# A minibinder at the surface of TabA

The starting design is an 83-residue minibinder that rests two helices and a long loop against its target, the toxin-antitoxin biofilm protein TabA from Verrucomicrobiota. All structures and binding effects described here are computed, and none has been measured.

Target: MIHGKLNTPESHAFLLDNPAWKLAFDWLHTVTPATPLGITQLQGEDIYVNVMTYQTLPAEQCRYETHRKYVDLQYTITGAEMIDWLDRSELLPDGGFDEAKDLQFYQPVPTLSRVHMLPGCFAIFYPTDAHRPKVSDTRHGEVFKLVVKMNLKLVS

Starting design: NAAFAEAMIRFARLQQALRYRREMRKLKKKKKKKKKNNKDGYLDYYPFSDGFDFEDEEQDRNLEKLIRKAMAQLMRMMQQQQQ

Backbone model:
Amino acid sequence: MIHGKLNTPESHAFLLDNPAWKLAFDWLHTVTPATPLGITQLQGEDIYVNVMTYQTLPAEQCRYETHRKYVDLQYTITGAEMIDWLDRSELLPDGGFDEAKDLQFYQPVPTLSRVHMLPGCFAIFYPTDAHRPKVSDTRHGEVFKLVVKMNLKLVS
Amino acid sequence: NAAFAEAMIRFARLQQALRYRREMRKLKKKKKKKKKNNKDGYLDYYPFSDGFDFEDEEQDRNLEKLIRKAMAQLMRMMQQQQQ
């Protein structure tokens, strides 16, 4: 798991020798509060973006998840959320893997580690990084964010 | 007036959020039909992760509340500008 800021180059400069990461971070510099919601393909199905907004919730109403095919680059545009983090090995699966959604949920555990996703913050979650998004930071009611989905074959 | 522009952008984004959720539900229905007929992908995966759950009707109701509050805010800002 990597947490950084778009405007703090040291937080992600070591990734930029990879063309896939460079493409994603270069694209992030074009994002504004007026960026439209929805799906954008940066490189076919290998690199795509989902721009979204939602109301944040108490942690007990949110779920830990992992992905198998894609690595997440999550980025906050406006508002904020907490994204809770644990290594996947610390969690028990909750149901089966959903291939259509590229999604595994996990049984709930008390909060241990949190990433505060303020505007301009990014976080990278690999398949071993279990993350619980949508969690309220008690100061914001909503978040406007995006997730860049990076095929693991490009960034592993 | 930067504050008014930001409020307009937020109002528009909240309205777009409901439309985006409806379009995803429509796309899911189309993909059920395609599984029967052939493989033509807009995407092979539903974008249903990382906080985005377009099937949760409570999220629709919460967005509707936020839209009403955003509209009320814009109406107040417009009235203040007319004085």

The binder's first helix lies across target L37, T53 and F144, and its second touches target Q55. The loop between them runs past target A100 and K101 and places D50 in a polar pocket. Each trial alters the incumbent, the best design so far.

## The first helix and the loop

What happens when R13→E and F48→K are made together? Binder R13 hydrogen-bonds to the backbone of target P33 and lies against L37, T53 and F144, while binder F48 touches target K101 and L103. The variant is predicted to bind far worse, and it has no reliable pose. One replacement reverses a charge and the other puts a positive charge beside a lysine, so either could contribute.

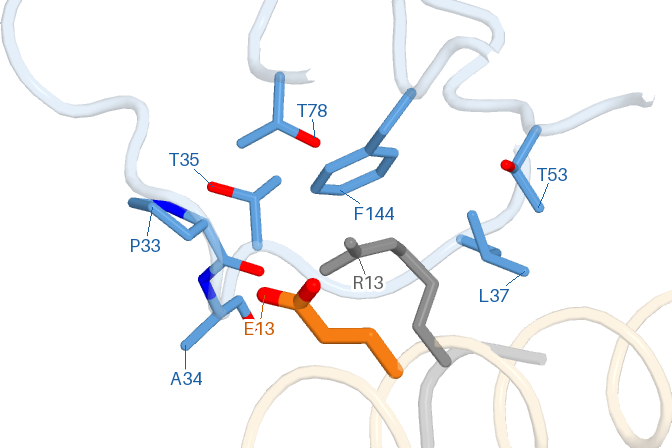
R13→E, laid onto the earlier pose near target P33, L37, T53 and F144, with the old side chain gray, the new one orange and target residues blue. Throughout, dashed lines are the polar contacts of just the one model drawn; the text counts only contacts that most of the models share.

How does the loop take D50→E with F52→L? Binder D50 hydrogen-bonds to target H67, Q74 and H131 and forms a salt bridge with K149, and binder F52 rests on target M52. The predicted effect is strongly negative. E50 keeps the histidines and the salt bridge but loses Q74 and its backbone hydrogen bonds, while L52 still meets M52. Glutamate may be too long for the pocket, though leucine could share the blame.

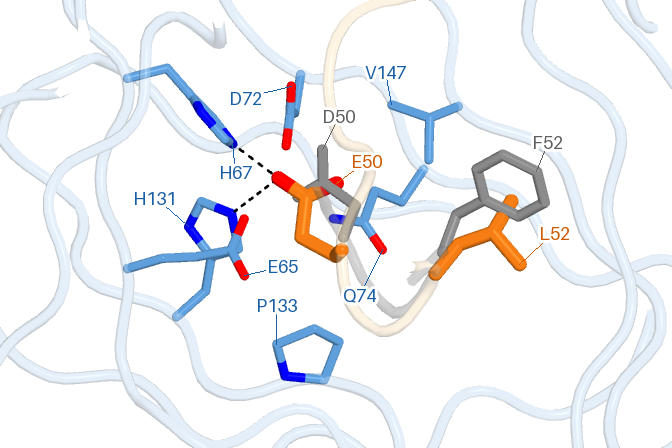
D50→E and F52→L, with target H67, Q74, H131 and P133 among the residues drawn.

What about a larger ring, Y45→W? Binder Y45 lies against target K69, Y70 and the stretch from E99 to D102. The replacement is predicted to be neutral. Tryptophan moves to target I39, E45 and Y48, hydrogen-bonding to E45, and apparently trades one patch for an equivalent one. Tyrosine stays.

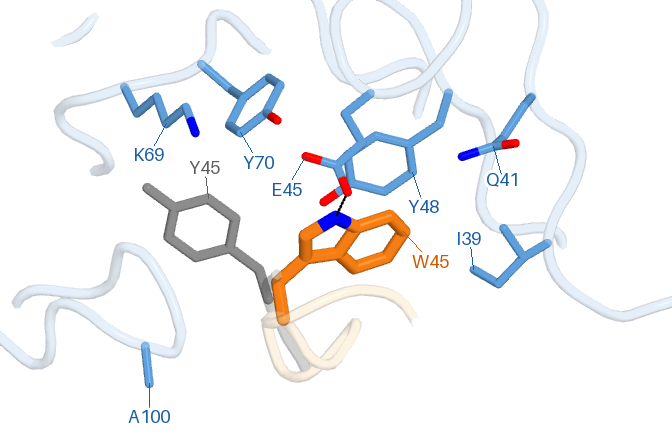
Y45→W among target I39, E45, Y48, K69, Y70 and A100.

What does S49→G do, given that the binder's serine hydrogen-bonds to target K149? The modelled interface improves, and this variant becomes the incumbent. Glycine only grazes target E65. Binder L43 gains contact with target E45, while the backbone of binder D50 and G51 lets go of target Y54 and K134. The contacts do not explain the gain, but glycine's small size and flexibility may help the loop settle.

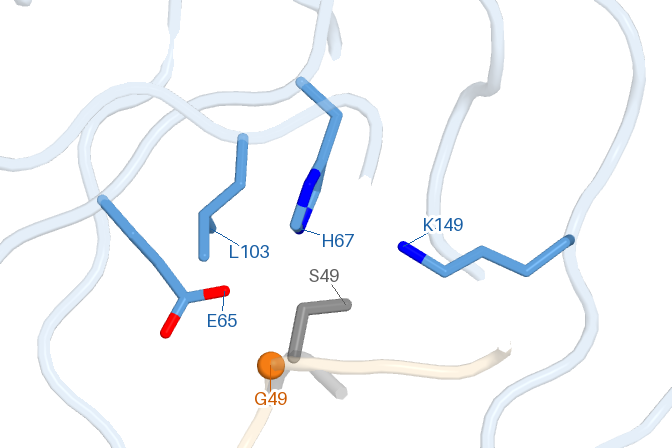
S49→G near target E65, H67, L103 and K149.

## Position 20 and the middle of the loop

Can Y20→R stand in for a binder tyrosine that lies on target G38 and hydrogen-bonds to N50? It is predicted to weaken binding greatly. Arginine keeps both contacts and adds a hydrogen bond to the backbone of target V51, so lost contacts are no explanation. Perhaps a rigid, uncharged ring suits this surface better than a flexible, charged chain.

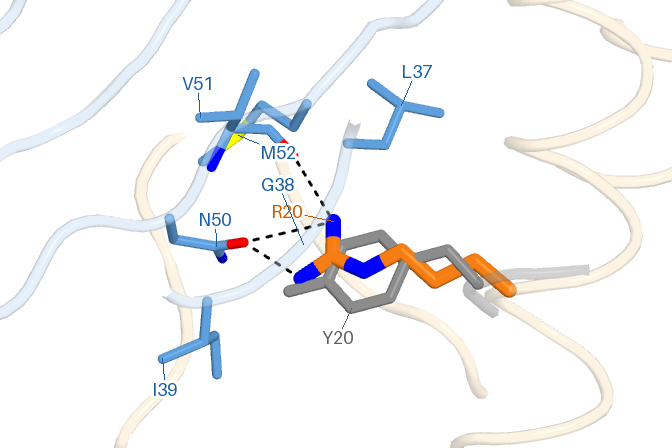
Y20→R beside target G38, N50 and V51.

And G49→Y, where the binder's glycine only brushes target E65? The modelled interface deteriorates sharply. The new ring reaches target L103, but binder F48 loses that same partner, and the D50 backbone loses its bond to target K145. The ring seems to displace its neighbours.

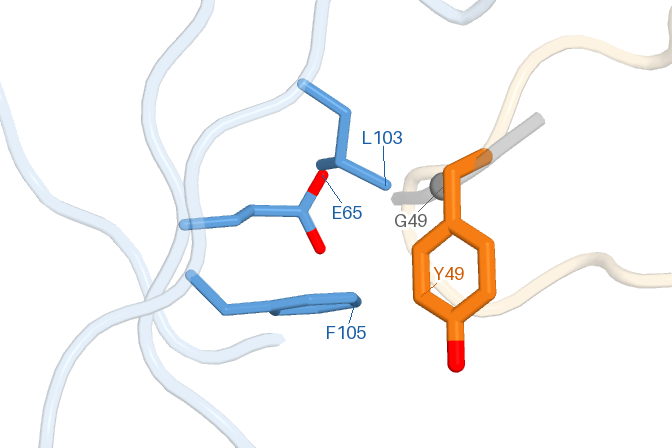
G49→Y near target E65, L103 and F105.

How does Y20→R fare alongside Y42→F? Binder Y20 meets target G38 and N50, whereas Y42 has no steady partner. The pair is predicted to bind worse. R20 behaves as before, and F42 settles against target Q41, E45 and Y48. The loss is smaller than with arginine alone, which suggests that phenylalanine compensates in part.

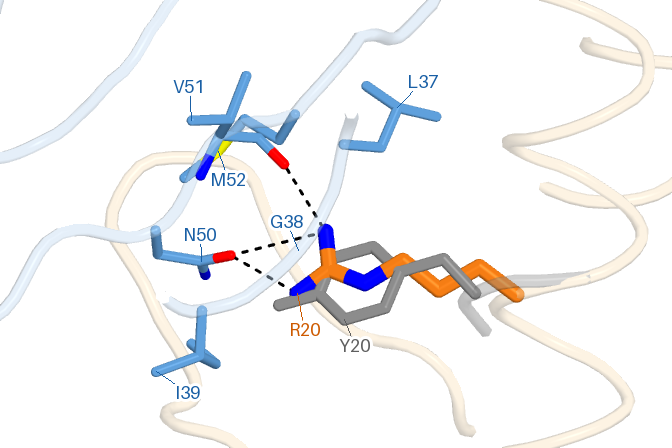
Y20→R with target L37, G38, I39, N50, V51 and M52.

What follows from shrinking two aromatics, Y46→A and F52→V? Binder Y46 shares a backbone hydrogen bond with target A100, and F52 touches target M52. Together they are predicted to be deleterious. A46 loses that bond and meets target Y48, while V52 touches target M52 and Y54. Binder Y20 also parts from target N50. Smaller side chains may let the loop slip, but their effects cannot be separated.

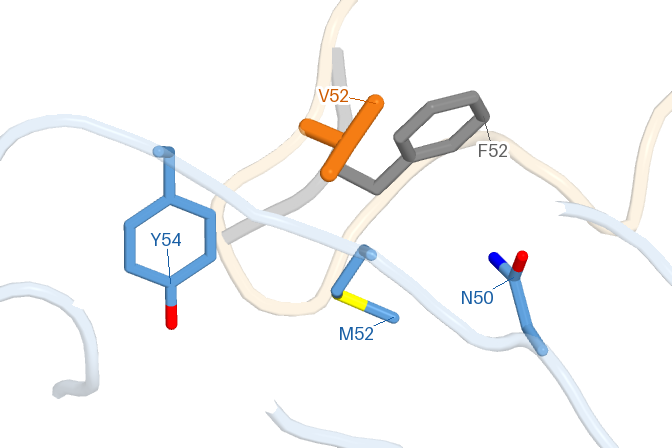
F52→V beside target N50, M52 and Y54.

What of I9→L with D50→Y? Binder I9 skims target P33 and A34, and D50 sits among target H67, Q74, H131 and K149. The variant is predicted to bind much worse, and its pose shifts. L9 rests on P33, while Y50 lies outside the pocket, against target Y70 and A100 to D102. Losing the pocket's polar network is the likelier cause, although neither replacement is tried alone.

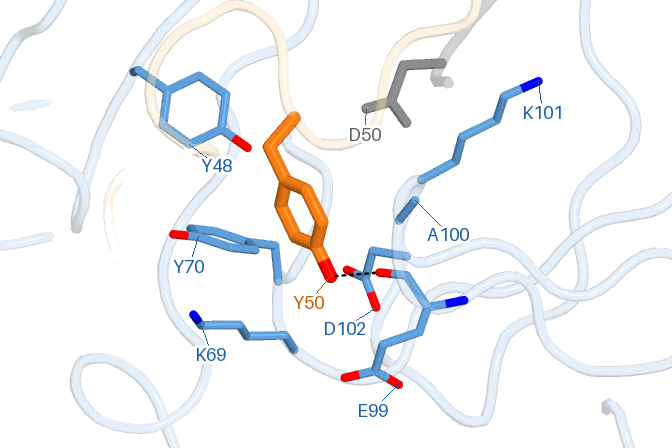
D50→Y near target Y70, A100, K101 and D102, with the old binder laid onto the new pose.

## The face of the first helix and the loop's phenylalanines

Can a ring do arginine's job in R13→F? Binder R13 lies along target L37, T53 and F144 and bonds to the P33 backbone. The predicted effect is strongly negative, and no dependable pose emerges. Phenylalanine offers a nonpolar surface but cannot donate a side-chain hydrogen bond, so the site probably needs arginine's polar tip as well as its long stem.

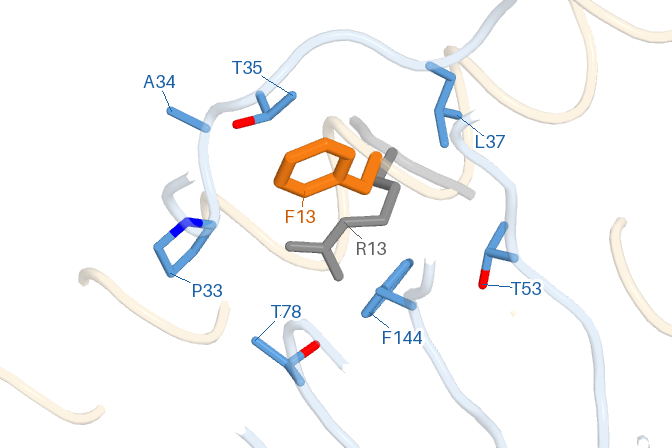
R13→F among target P33, L37, T53 and F144.

Does I9→M matter, when the binder's isoleucine hardly reaches target P33 and A34? Predicted binding is about unchanged, and isoleucine stays. Methionine settles against P33, but this position seems too peripheral for closer contact to count.

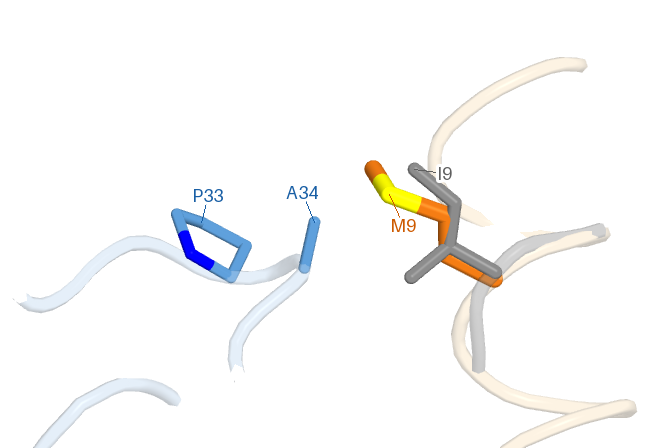
I9→M next to target P33 and A34.

What about F52→M, where the binder's ring rests on target M52? This is predicted to be highly deleterious. The methionine keeps that contact, yet elsewhere binder R13 loses target T53, Y20 loses target N50, and F48 loses target L103, with new hydrogen bonds to target T78 and K134 in exchange. The ring may help seat the binder as a whole.

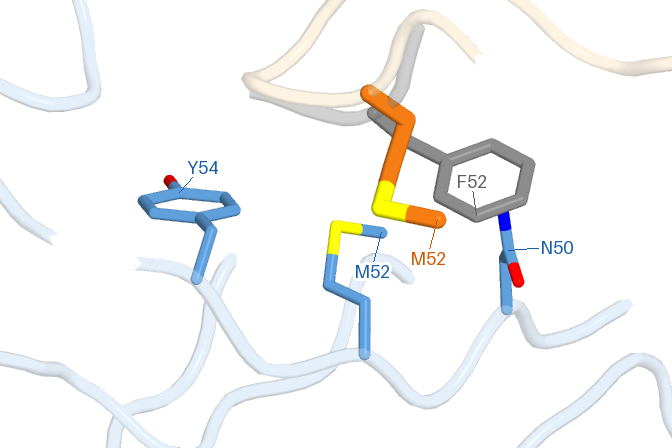
F52→M beside target N50, M52 and Y54.

What does a hydroxyl do in F48→Y, where the binder's ring touches target K101 and L103? The predicted effect is neutral, so the incumbent stands. Tyrosine keeps K101 and gives up L103, which suggests that the leucine contact is dispensable.

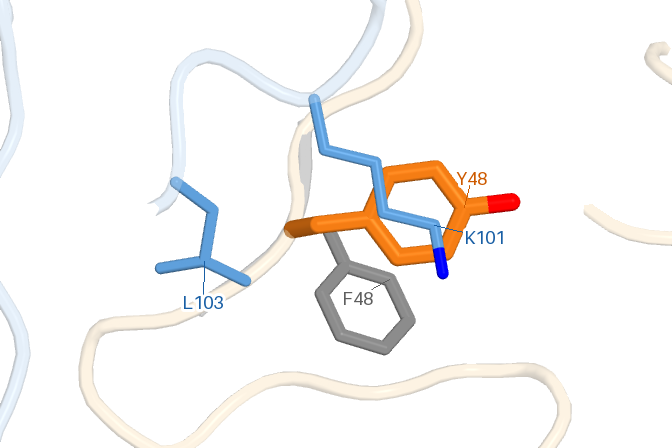
F48→Y against target K101 and L103.

And if that ring is taken away from target K101 and L103 altogether, by F48→Q? The modelled interface again holds about level, and phenylalanine is retained. Glutamine also touches K101, so this position apparently has no need to be aromatic.

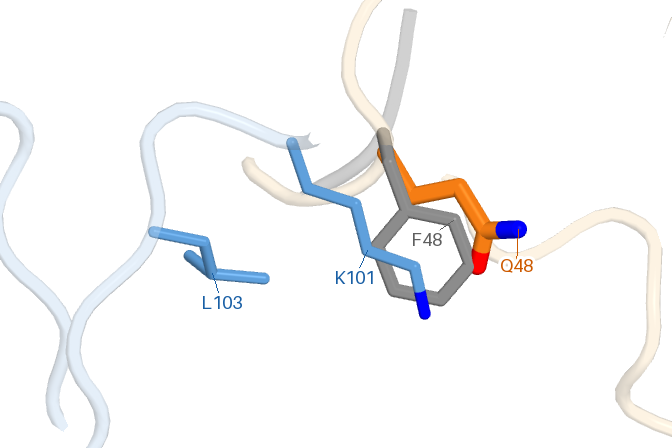
F48→Q against target K101 and L103.

## Both helices and the loop

What does R13→D do to the binder's hold on target P33, L37, T53 and F144? It is predicted to weaken binding severely. Of these, aspartate touches only L37, and on the second helix binder N62 loses its hydrogen bond to target Q55. Aspartate lacks arginine's reach and, like phenylalanine, cannot donate the bond to P33.

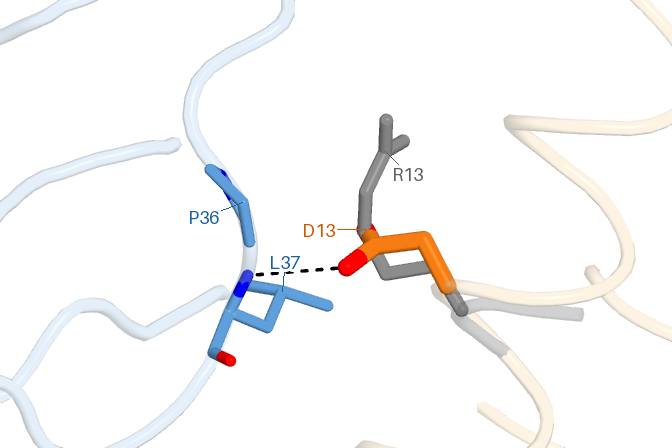
R13→D near target P36 and L37, with the old binder laid onto the new pose.

How does the modest polar side chain of G49→N sit where the binder's glycine grazes target E65? The variant is predicted to bind far worse. Asparagine hydrogen-bonds to the backbone of target K101, while binder R13, Y20 and L43 lose target T53, N50 and E45, respectively. With the serine and tyrosine results, this suggests that added bulk here disturbs the loop's fit.

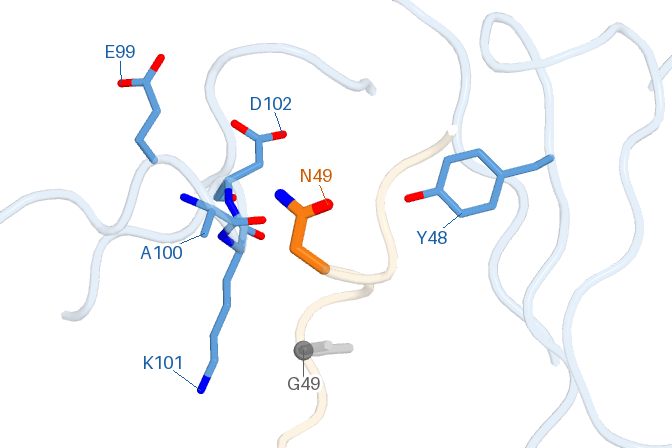
G49→N near target E99 to D102, with the old binder laid onto the new pose.

What comes of R10→Y with L43→I? Binder R10 forms a salt bridge with target E142, and L43 touches target E45. The pair is predicted to be beneficial and becomes the incumbent. Y10 lies against E142 and hydrogen-bonds to it, and I43 meets target E99. Binder Q16 gains contact and a hydrogen bond with target L37, and binder Y46 gains target K101. Helix and loop may both sit more snugly, but neither replacement can take the credit alone.

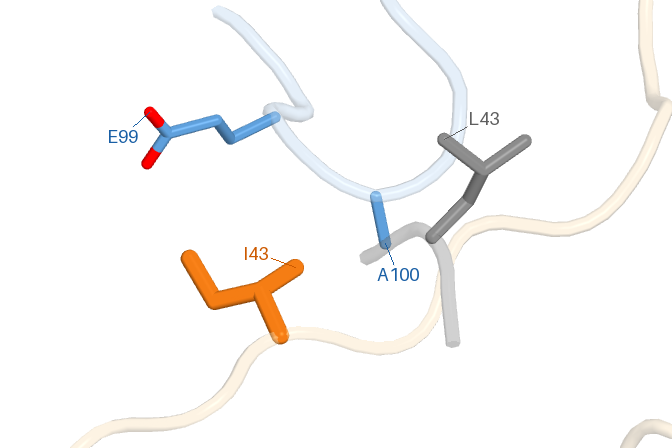
L43→I beside target E99 and A100, with the old binder laid onto the new pose.

What happens when Y20→R is paired with N62→D? Binder Y20 meets target G38 and N50, and N62 hydrogen-bonds to target Q55. The modelled interface deteriorates badly, leaving no trustworthy pose. Arginine alone already carries a large predicted cost, so the aspartate's share is unknown.

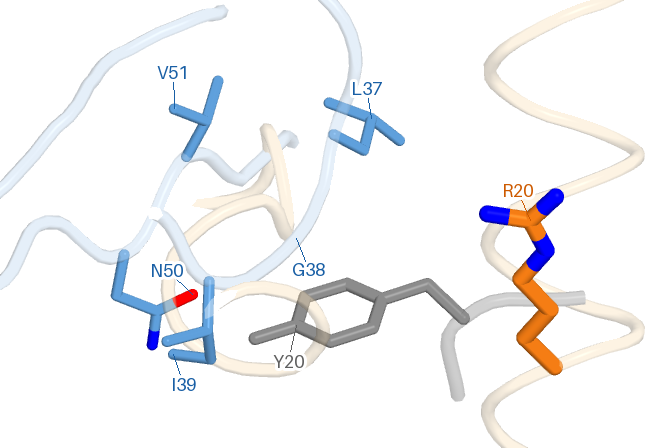
Y20→R near target G38, N50 and V51, with the variant laid onto the earlier pose.

## The whole interface

The best design carries R10→Y, L43→I and S49→G. It has a confidently modelled interface and is predicted to bind better than the starting design.

Final design: NAAFAEAMIYFARLQQALRYRREMRKLKKKKKKKKKNNKDGYIDYYPFGDGFDFEDEEQDRNLEKLIRKAMAQLMRMMQQQQQ

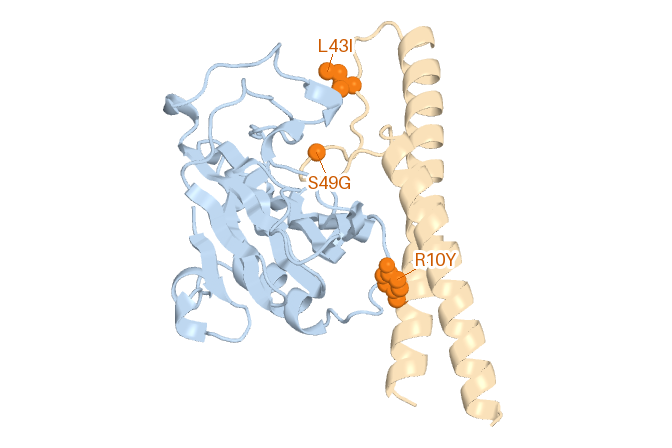
The final complex, with the target pale blue, the binder pale orange and the side chains that differ from the start as orange spheres.

On the first helix, the predictions favor arginine at binder position 13, long enough to cross target L37, T53 and F144 and bond to the P33 backbone. They favor tyrosine over arginine at 20, beside target G38 and N50. In the loop they favor glycine at 49 and phenylalanine at 52, against target M52. Between them, aspartate at 50 engages target H67, Q74, H131 and K149, though it is only ever replaced alongside another residue. Binder Y10 and I43 are favored as a pair, and Y46 and N62 keep their bonds to target A100 and Q55.

Binder positions 9, 45 and 48 tolerate the single replacements tried. The predictions argue against acidic or aromatic residues at 13, added bulk at 49, and methionine at 52. They also warn against adding a hydrogen bond for its own sake, since both R20 and N49 make a new one and are predicted to bind far worse.